# An antibody Fv against a HEPN domain-containing protein

The surface covered by this antibody Fv lay across helices and adjoining loops of a HEPN domain-containing protein from Eubacteriales. It presented basic, acidic and nonpolar side chains. Every structure and outcome described here was predicted by computation, and none was verified by measurement.

Target sequence: MIKNNYLDIAKNDLAYLESVLASGNTFYNQLAVQCQQVAEKYLKGYLEACFLDEDVSDLLRKHNMKKIASRMNSWKPELSLDTVGLAYLTDFYYDARYPGDDFYTVTKEDFEKCQSIMYDTISKLNELPIN

Starting Fv: VH: QITLKESGPTLVKPTQTLTLTCTVSGFSLTDFNINWIRQPPGKALEWLGVISHKDAILYNAAFMSRLTITKDNSKNQVVLTMNNMDPVDTATYYCARPLEAWNTDAFAYWGQGTLVTVSS VL: DIQMTQSPSSLSASVGDRVTITCKASQDIWDMLAWYQQKPGKAPKLLIYDASTRATGVPDRFSGSGYGTDFTFTISSLQPEDIATYFCQQYESTPFTFGQGTKLEIK

Structure prediction before any mutation:
């Protein structure tokens, strides 16, 4: 079922998100947060599984996906992860959940960008071999 | 030969909208990000924003309310629009490309720059 | 935002001198730092990226070092054509930020 590692948790989170979308859910703030969470866990899952020669412990503690993806791209340039898109997606974890100066009501168009970034990231990561 | 060239007006009145076009050659906008950077006379460079090879966009929060970046991959053009210009926005404006396709943002390729003066 | 602080703000040196410029980041940027040369009226020219890697065609007298927050740029033997302003840039996170520059003059 769900193993205690990022990739298995990420796959479970994605399956949940896809199930919720298939039911016609339009709670875009929550859906954008889920896109962010899925993408972050996928990045970290592949760090754990495929970058065994590198010291990834500091990256696993970070929450800024741009920083994580930039390092992964430098180690494996063919990944071509979209660090700009991932930086955009990173902000939704906080800005869509908590009241404050940066609070943001997510539109359908915003969610579609988040979803596109999430799937682009997953697609690129899935080209890596799993040990 | 990799080139970038900024084009647009060099004189703008306060409150007007600036539109600059970066025309690129020697590489595809579907492979590389394009950044906009400006330099006020005698001052440090300021990063304005970026449009990615996948059309994701980030703006510097200090300018975000006034900026729009768009691109047309088939025309090899990236367009910067900046609303409500003020004399403090007088600067040389550059478009720049990172060294590598994988988005290292050390800018190896710069346009020649265009000086935009904002005055009444 | 990550602040980049350069030292010194200006520098005067003789041809053949060793020149050193420092850049300090307000938080950890690992090795994601570039150095640029800019001559009056010209676009910046990339000299060093990833803290210590020379860009293609950059003479050996230019070098960089550092990791984390403290970085050094060195010209080992100053040449007349090296008159310019030099500045660092971090690209660890957006907004990408630049040092205020060091104006280098020949005595």
């Amino acid at each position: 079922m769900i193993k205690n590692n990022y990739l298995d948790i990420a796959k479970n989170d994605l399956a949940y998100l896809e199930s919720v979308l298939a039911s016609g859910n339009t709670f875009y703030n929550q859906l954008a947060v889920q896109c962010q969470q899925v993408a972050e866990k996928y990045l970290k899952g592949y760090l754990e599984a495929c970058f065994l020669d590198e010291d990834v412990s500091d990256l696993l503690r970070k929450h800024n996906m741009k920083k994580i993806a930039s390092r992964m791209n430098s180690w494996k340039p063919e990944l071509s992860l979209d660090t700009v898109g991932l930086a955009y997606l990173t902000d939704f974890y906080y800005d869509a959940r908590y009241p404050g100066d940066d609070f943001y009501t997510v539109t359908k168009e915003d969610f579609e960008k988040c979803q596109s970034i999430m799937y682009d990231t997953i697609s690129k990561l899935n080209e890596l071999p799993i040990n | 030969q990799i080139t970038l060239k900024e084009s647009g007006p060099t004189l703008v009145k306060p409150t007007q909208t600036l539109t600059l076009t970066c025309t690129v050659s020697g590489f595809s906008l579907t492979d590389f990000n394009i950044n906009w950077i400006r330099q006020p006379p005698g001052k440090a460079l300021e990063w304005l924003g970026v449009i990615s090879h996948k059309d994701a966009i980030l703006y510097n929060a200090a300018f975000m309310s006034r900026l729009t970046i768009t691109k047309d991959n088939s025309k090899n053009q990236v367009v910067l629009t900046m609303n409500n210009m003020d004399p403090v926005d007088t600067a040389t404006y550059y478009c720049a490309r990172p060294l590598e396709a994988w988005n290292t943002d050390a800018f190896a390729y710069w346009g020649q720059g265009t000086l935009v003066t904002v005055s009444s | 935002d990550i602040q980049m602080t350069q030292s010194p703000s200006s520098l005067s040196a003789s041809v053949g001198d060793r020149v050193t410029i420092t850049c300090k980041a307000s938080q950890d940027i690992w090795d994601m730092l570039a150095w640029y040369q800019q001559k009056p009226g010209k676009a910046p020219k990339l000299l060093i990226y990833d803290a210590s890697t020379r860009a293609t065609g950059v003479p050996d007298r230019f070098s960089g070092s550092g990791y984390g927050t403290d970085f050094t740029f060195t010209i080992s033997s100053l040449q007349p054509e090296d008159i310019a302003t030099y500045f660092c840039q971090q690209y660890e996170s957006t907004p990408f930020t630049f040092g205020q520059g060091t104006k280098l003059e020949i005595k």

Binder residues carry H: or L: for the heavy or light chain, target residues have no prefix, and numbering is sequential along each chain. Initially, CDR-H2 covered D82, V84 and Y88, CDR-H3 lay against N73 and S74, and the light chain faced K62, K66 and K67. Each design was made from, and compared with, the best so far, called the parent sequence.

## The light chain along the lysines

The first swap, L:T94Y, replaced a CDR-L3 threonine that had no lasting contact with the target. The variant was predicted to bind better. The tyrosine rested against K66 and A87, its ring probably spanning a gap that threonine could not, and it entered the parent sequence.

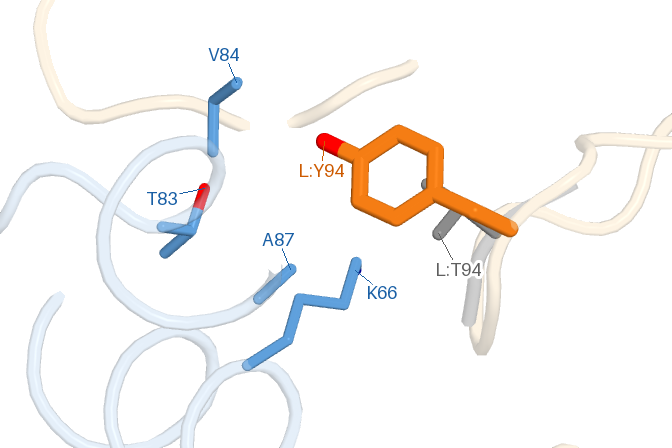
L:T94Y is shown near K66, T83, V84 and A87, with the old side chain gray, the new one orange and target residues blue. In every panel, a dashed line is a polar contact in that particular model; some don't hold up in repeat predictions, and the text doesn't count them.

In CDR-L1, L:W30D replaced a tryptophan lying against L59, K62 and K67. The computed outcome was a gain in binding. Aspartate formed a salt bridge with K67, although L:D31 lost its bridge to R71. A small acid may have suited these lysines better than a bulky indole did. The swap was kept.

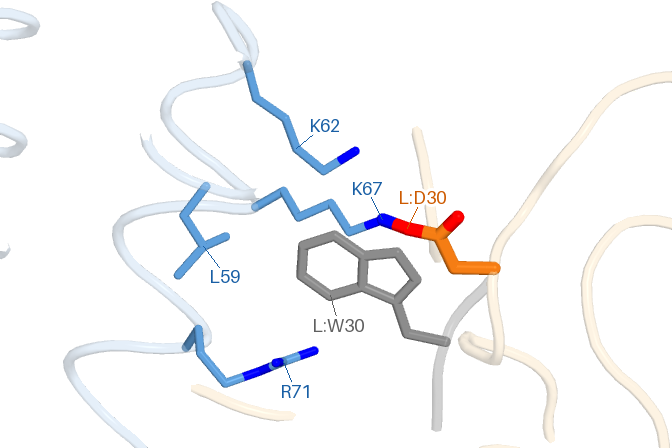
L:W30D is shown with L59, K62, K67 and R71.

## CDR-H2 and the light-chain loops

H:S52M+L:Y94R changed a serine that hydrogen-bonded to D82 and touched V84, along with the tyrosine beside K66 and A87. With these swaps, predicted affinity fell steeply, and the parent sequence stood. The complex could not be modelled reliably. Methionine may have crowded the serine's site, and arginine may have been repelled by K66.

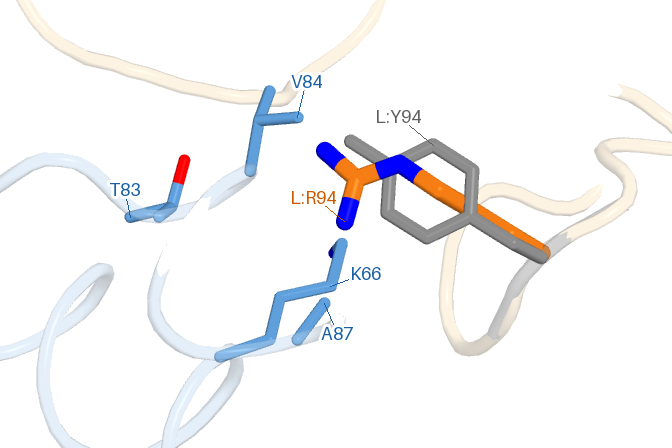
L:Y94R is overlaid on the parent's pose beside K66, T83, V84 and A87.

H:S52L+L:D30Y altered the same serine and the aspartate paired with K67. The resulting Fv was predicted to be a far looser binder and was set aside. No dependable binding geometry emerged. Both swaps removed a polar partner of a charged target residue and added bulk, so either could have contributed.

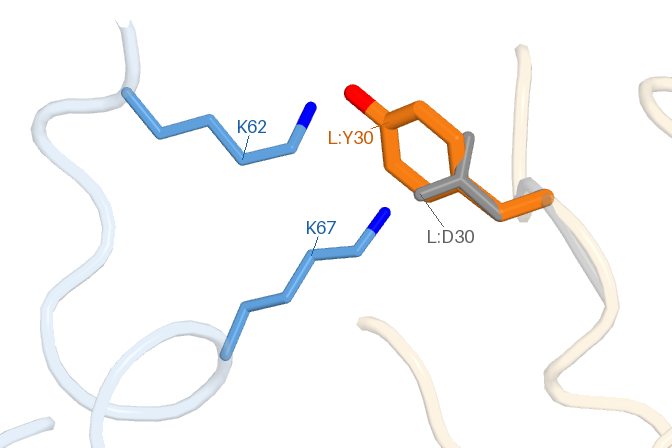
L:D30Y is overlaid on the parent's pose beside K62 and K67.

## The heavy-chain loops and the surroundings of K67

H:W102N+L:M32D replaced a CDR-H3 tryptophan touching N73, P77 and S80, and a CDR-L1 methionine touching K67. This variant bound better in the model, and both swaps were carried forward. H:N102 hydrogen-bonded to T83 and, through its backbone, to N73. L:D32 formed a salt bridge with K67, while L:D30 gained one with K62. Better polar pairing at either site could account for the gain.

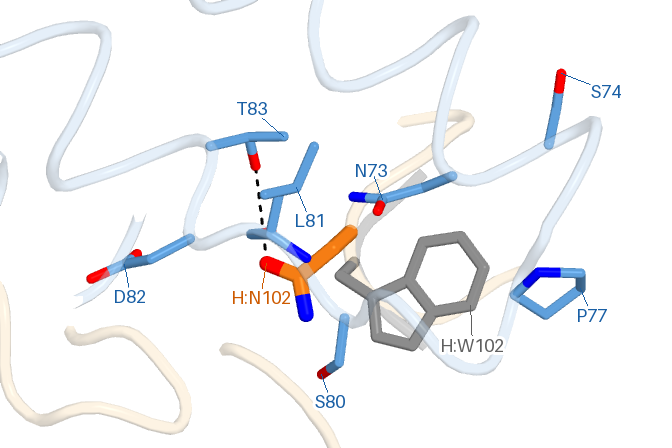
H:W102N is shown among N73, S74, P77, S80 and T83.

In H:K54T+L:E92Y, the outgoing lysine had touched D82 and paired with D120, close to the like charge of K124. The glutamate had hydrogen-bonded to N64 through both side chain and backbone. The predicted outcome was no real change in binding, and neither swap was kept. Threonine hydrogen-bonded to D82, tyrosine retained the backbone bond and leaned on K67, and L:D31 gained a salt bridge to K67. Gains and losses apparently balanced.

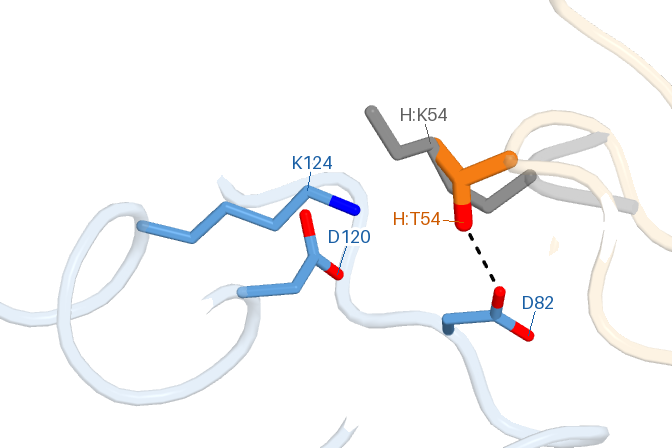
H:K54T is shown with D82, D120 and K124.

H:N102P+H:N103F replaced adjacent asparagines, the first bonded to N73 and T83, the second resting on S74. Where these swaps were made, modelled affinity was preserved, and the parent sequence stayed. Proline only grazed S74, whereas phenylalanine lay against N73 and P77. The ring's packing may have offset the lost hydrogen bonds.

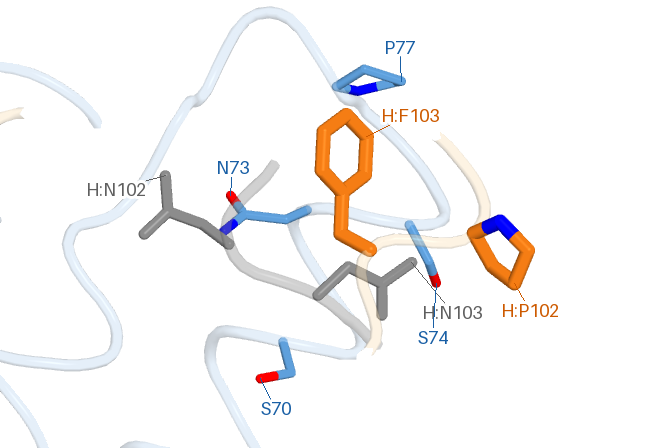
H:N102P+H:N103F is shown near S70, N73, S74 and P77, with the old binder overlaid on the new pose.

L:D30Q+L:D32Q neutralized the aspartate paired with K62 and K67 and its neighbor paired with K67. The result was a looser predicted binder, which was dropped. L:Q30 scarcely reached K67, and L:Q32 made no stable contact. L:E92 exchanged its side-chain bond to N64 for a salt bridge with K67, and H:N102 gained a bond to S80. These shifts seemingly could not replace what the aspartates had supplied.

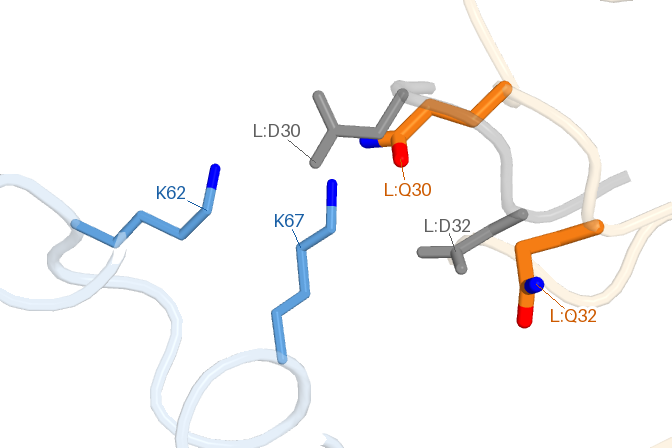
L:D30Q+L:D32Q is shown with K62 and K67.

H:N102L+L:D32Q removed the asparagine bonded to N73 and T83 and, again, the L:32 acid paired with K67. The variant was expected to bind about as well and was not adopted. Leucine kept the backbone bond and packed against N73 and S80. Glutamine merely brushed K67, while L:E92 again turned its side chain from N64 to that lysine. With L:D30 still present, the second aspartate seemed dispensable, although leucine may have masked a cost.

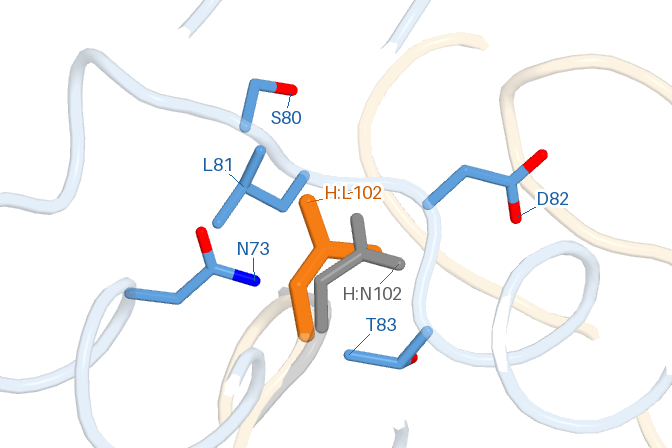
H:N102L is shown with N73, S80, L81, D82 and T83.

## CDR-L3 beside N64 and K66

L:Y91I replaced a tyrosine whose backbone hydrogen-bonded to K66. The computed outcome was a loss of binding, so tyrosine stayed. Isoleucine made the same bond, and the contacts therefore did not explain the loss. The ring may have supported the Fv's own loops.

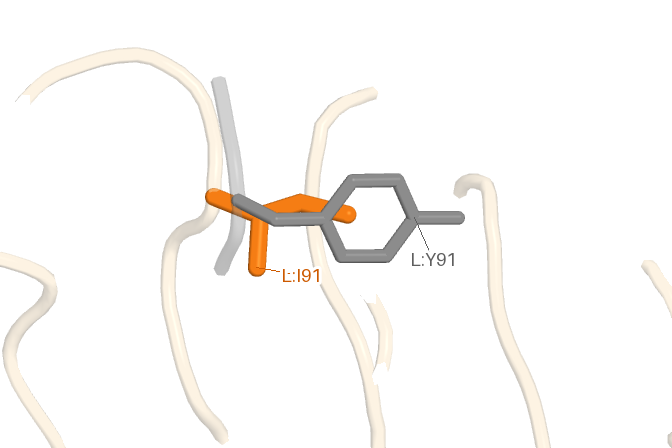
L:Y91I is shown with no target residue close enough to be drawn.

L:E92Y, now made alone, replaced the glutamate bonded to N64. Predicted affinity held steady, and the parent sequence was retained. As before, the backbone bond survived, tyrosine lay against K67, and L:D31 paired with that lysine. These contacts plausibly compensated for the missing side-chain hydrogen bond.

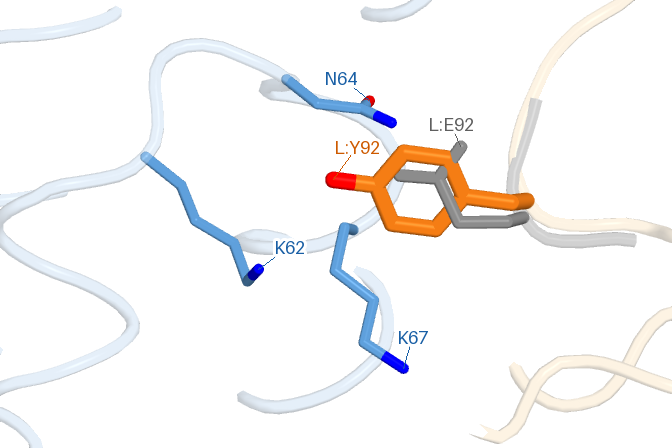
L:E92Y is shown with K62, N64 and K67.

## The D82 and K67 patches

H:S52Y changed only the serine that bonded to D82 and touched V84. This Fv was predicted to be a far looser binder and was discarded. It could not be placed on the target with confidence. The single swap showed that this position was sensitive in its own right, probably because a small hydroxyl-bearing side chain fitted where a ring could not.

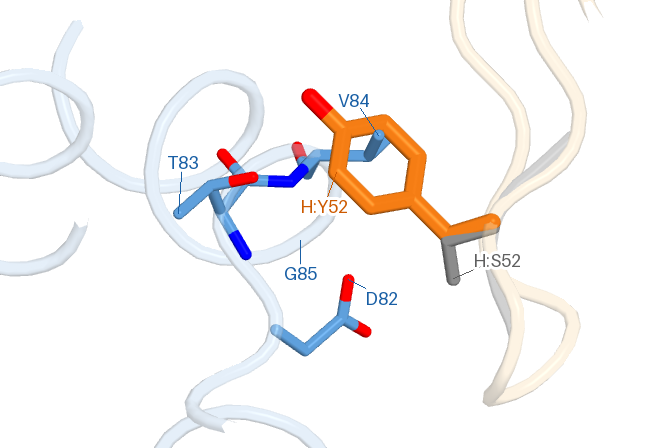
H:S52Y is overlaid on the parent's pose beside D82, T83, V84 and G85.

L:D30M replaced the aspartate that bridged K62 and K67. The variant bound worse in the model and was not kept. Methionine still touched K67, L:D31 regained its salt bridge to R71, and H:N102 settled against N73. The likely cost was the lost charge pairing at L:30, which these contacts did not repay.

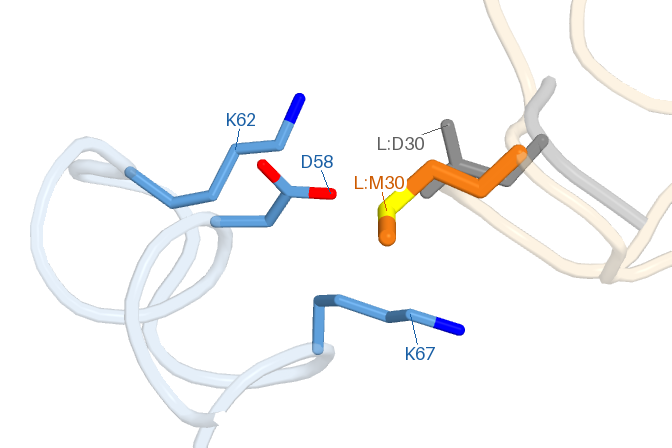
L:D30M is shown with D58, K62 and K67.

## The heavy chain from N73 to D120

H:K54N+H:N103V changed the lysine near D82, D120 and K124, and the asparagine resting on S74. The predicted outcome was a gain in binding, and both swaps joined the parent sequence. H:N54 stayed against D82 and hydrogen-bonded to D120 without placing a positive charge near K124. H:V103 contacted N73 and S74, while H:N102 added packing against T83 and a bond to its backbone. Relief of repulsion, a better-seated CDR-H3, or both may have helped.

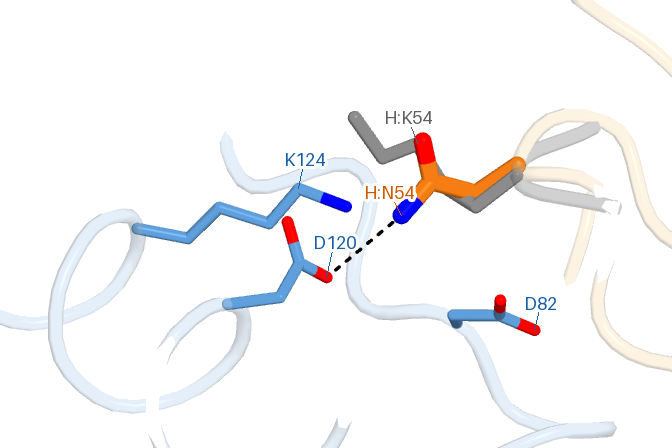
H:K54N is shown with D82, D120 and K124.

H:S52L+H:L58I altered the serine at D82 and V84 and a leucine lying against V84 and Y88. Where these swaps were made, computed affinity dropped sharply, and neither was retained. There was no trustworthy structure to interpret. Crowding at H:52 would fit the other designs that enlarged this residue, though a cost from the differently branched isoleucine could not be excluded.

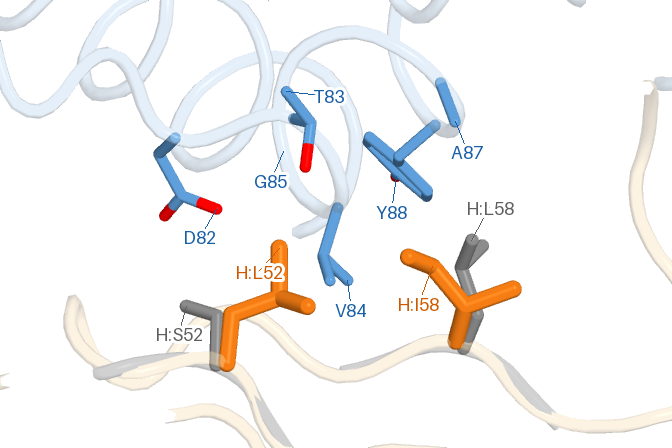
H:S52L+H:L58I is overlaid on the parent's pose near D82, V84, A87 and Y88.

H:N33R+H:V103W replaced a CDR-H1 asparagine that skimmed T83 and V84, and the valine against N73 and S74. The resulting design was a looser predicted binder and was set aside. Arginine remained in marginal contact, while tryptophan spread over S70, N73, S74 and P77. H:N102 lost its hold on T83 and gained contacts with N73 and S80. That rearrangement may have outweighed the broader packing, but neither swap could be singled out.

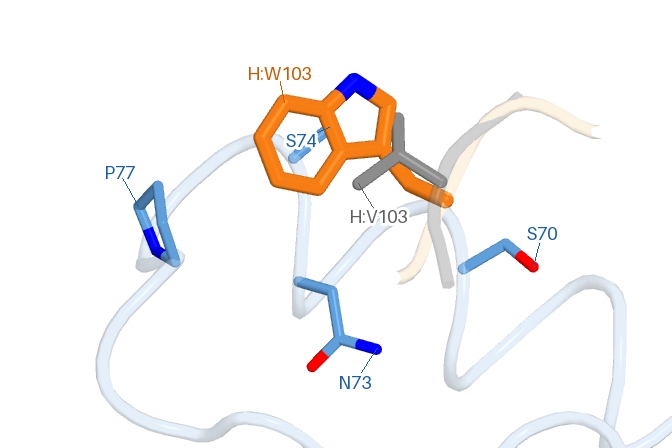
H:V103W is shown with S70, N73, S74 and P77.

## CDR-L1 opposite K62 and K67

L:D30F+L:D31G removed the aspartate paired with K62 and K67 and a neighbor that hardly reached K67. The variant was predicted to bind about as well, leaving the parent sequence in place. Phenylalanine only brushed the lysines, glycine made no lasting contact, and L:E92 lost its backbone bond to N64. The contacts did not explain this tolerance, although glycine may have let the loop relax.

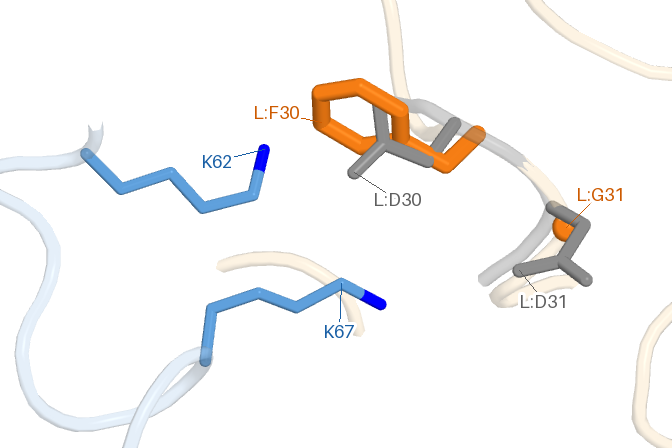
L:D30F+L:D31G is shown with K62 and K67.

## The interface as a whole

The best design combined H:K54N+H:W102N+H:N103V with L:W30D+L:M32D+L:T94Y. It was predicted to bind far better than the starting Fv, and its interface was modelled with confidence.

Final Fv: VH: QITLKESGPTLVKPTQTLTLTCTVSGFSLTDFNINWIRQPPGKALEWLGVISHNDAILYNAAFMSRLTITKDNSKNQVVLTMNNMDPVDTATYYCARPLEANVTDAFAYWGQGTLVTVSS VL: DIQMTQSPSSLSASVGDRVTITCKASQDIDDDLAWYQQKPGKAPKLLIYDASTRATGVPDRFSGSGYGTDFTFTISSLQPEDIATYFCQQYESYPFTFGQGTKLEIK

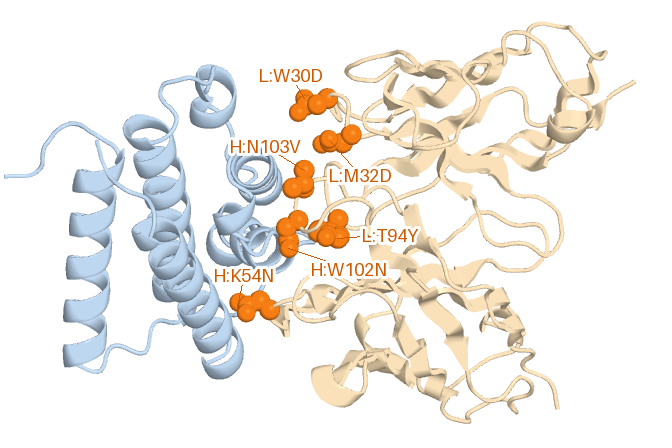
The final complex is shown with the target pale blue, the binder pale orange and side chains that differ from the start as orange spheres.

On the heavy chain, the predictions favored a small hydrogen-bonding serine at H:52 beside D82, with H:V50, H:A56 and H:L58 providing nonpolar cover for V84. They also favored a neutral polar residue at H:54, near D120 and K124, together with a compact valine at H:103. Asparagine at H:102 engaged N73 and T83, although proline and leucine were tolerated in paired swaps.

On the light chain, the predictions favored aromatic residues at L:91 and L:94. K66 lay against L:Y94 and L:F96 and formed a salt bridge with H:D105. Aspartates at L:30 and L:32 suited K62 and K67, though neither was indispensable in every combination, and L:92 accepted glutamate or tyrosine.

The clearest thing to avoid was a large side chain at H:52, since every design carrying one had far worse predicted binding. The predictions also disfavored isoleucine at L:91, methionine at L:30, glutamines at both L:30 and L:32, and the bulky pairing of arginine at H:33 with tryptophan at H:103.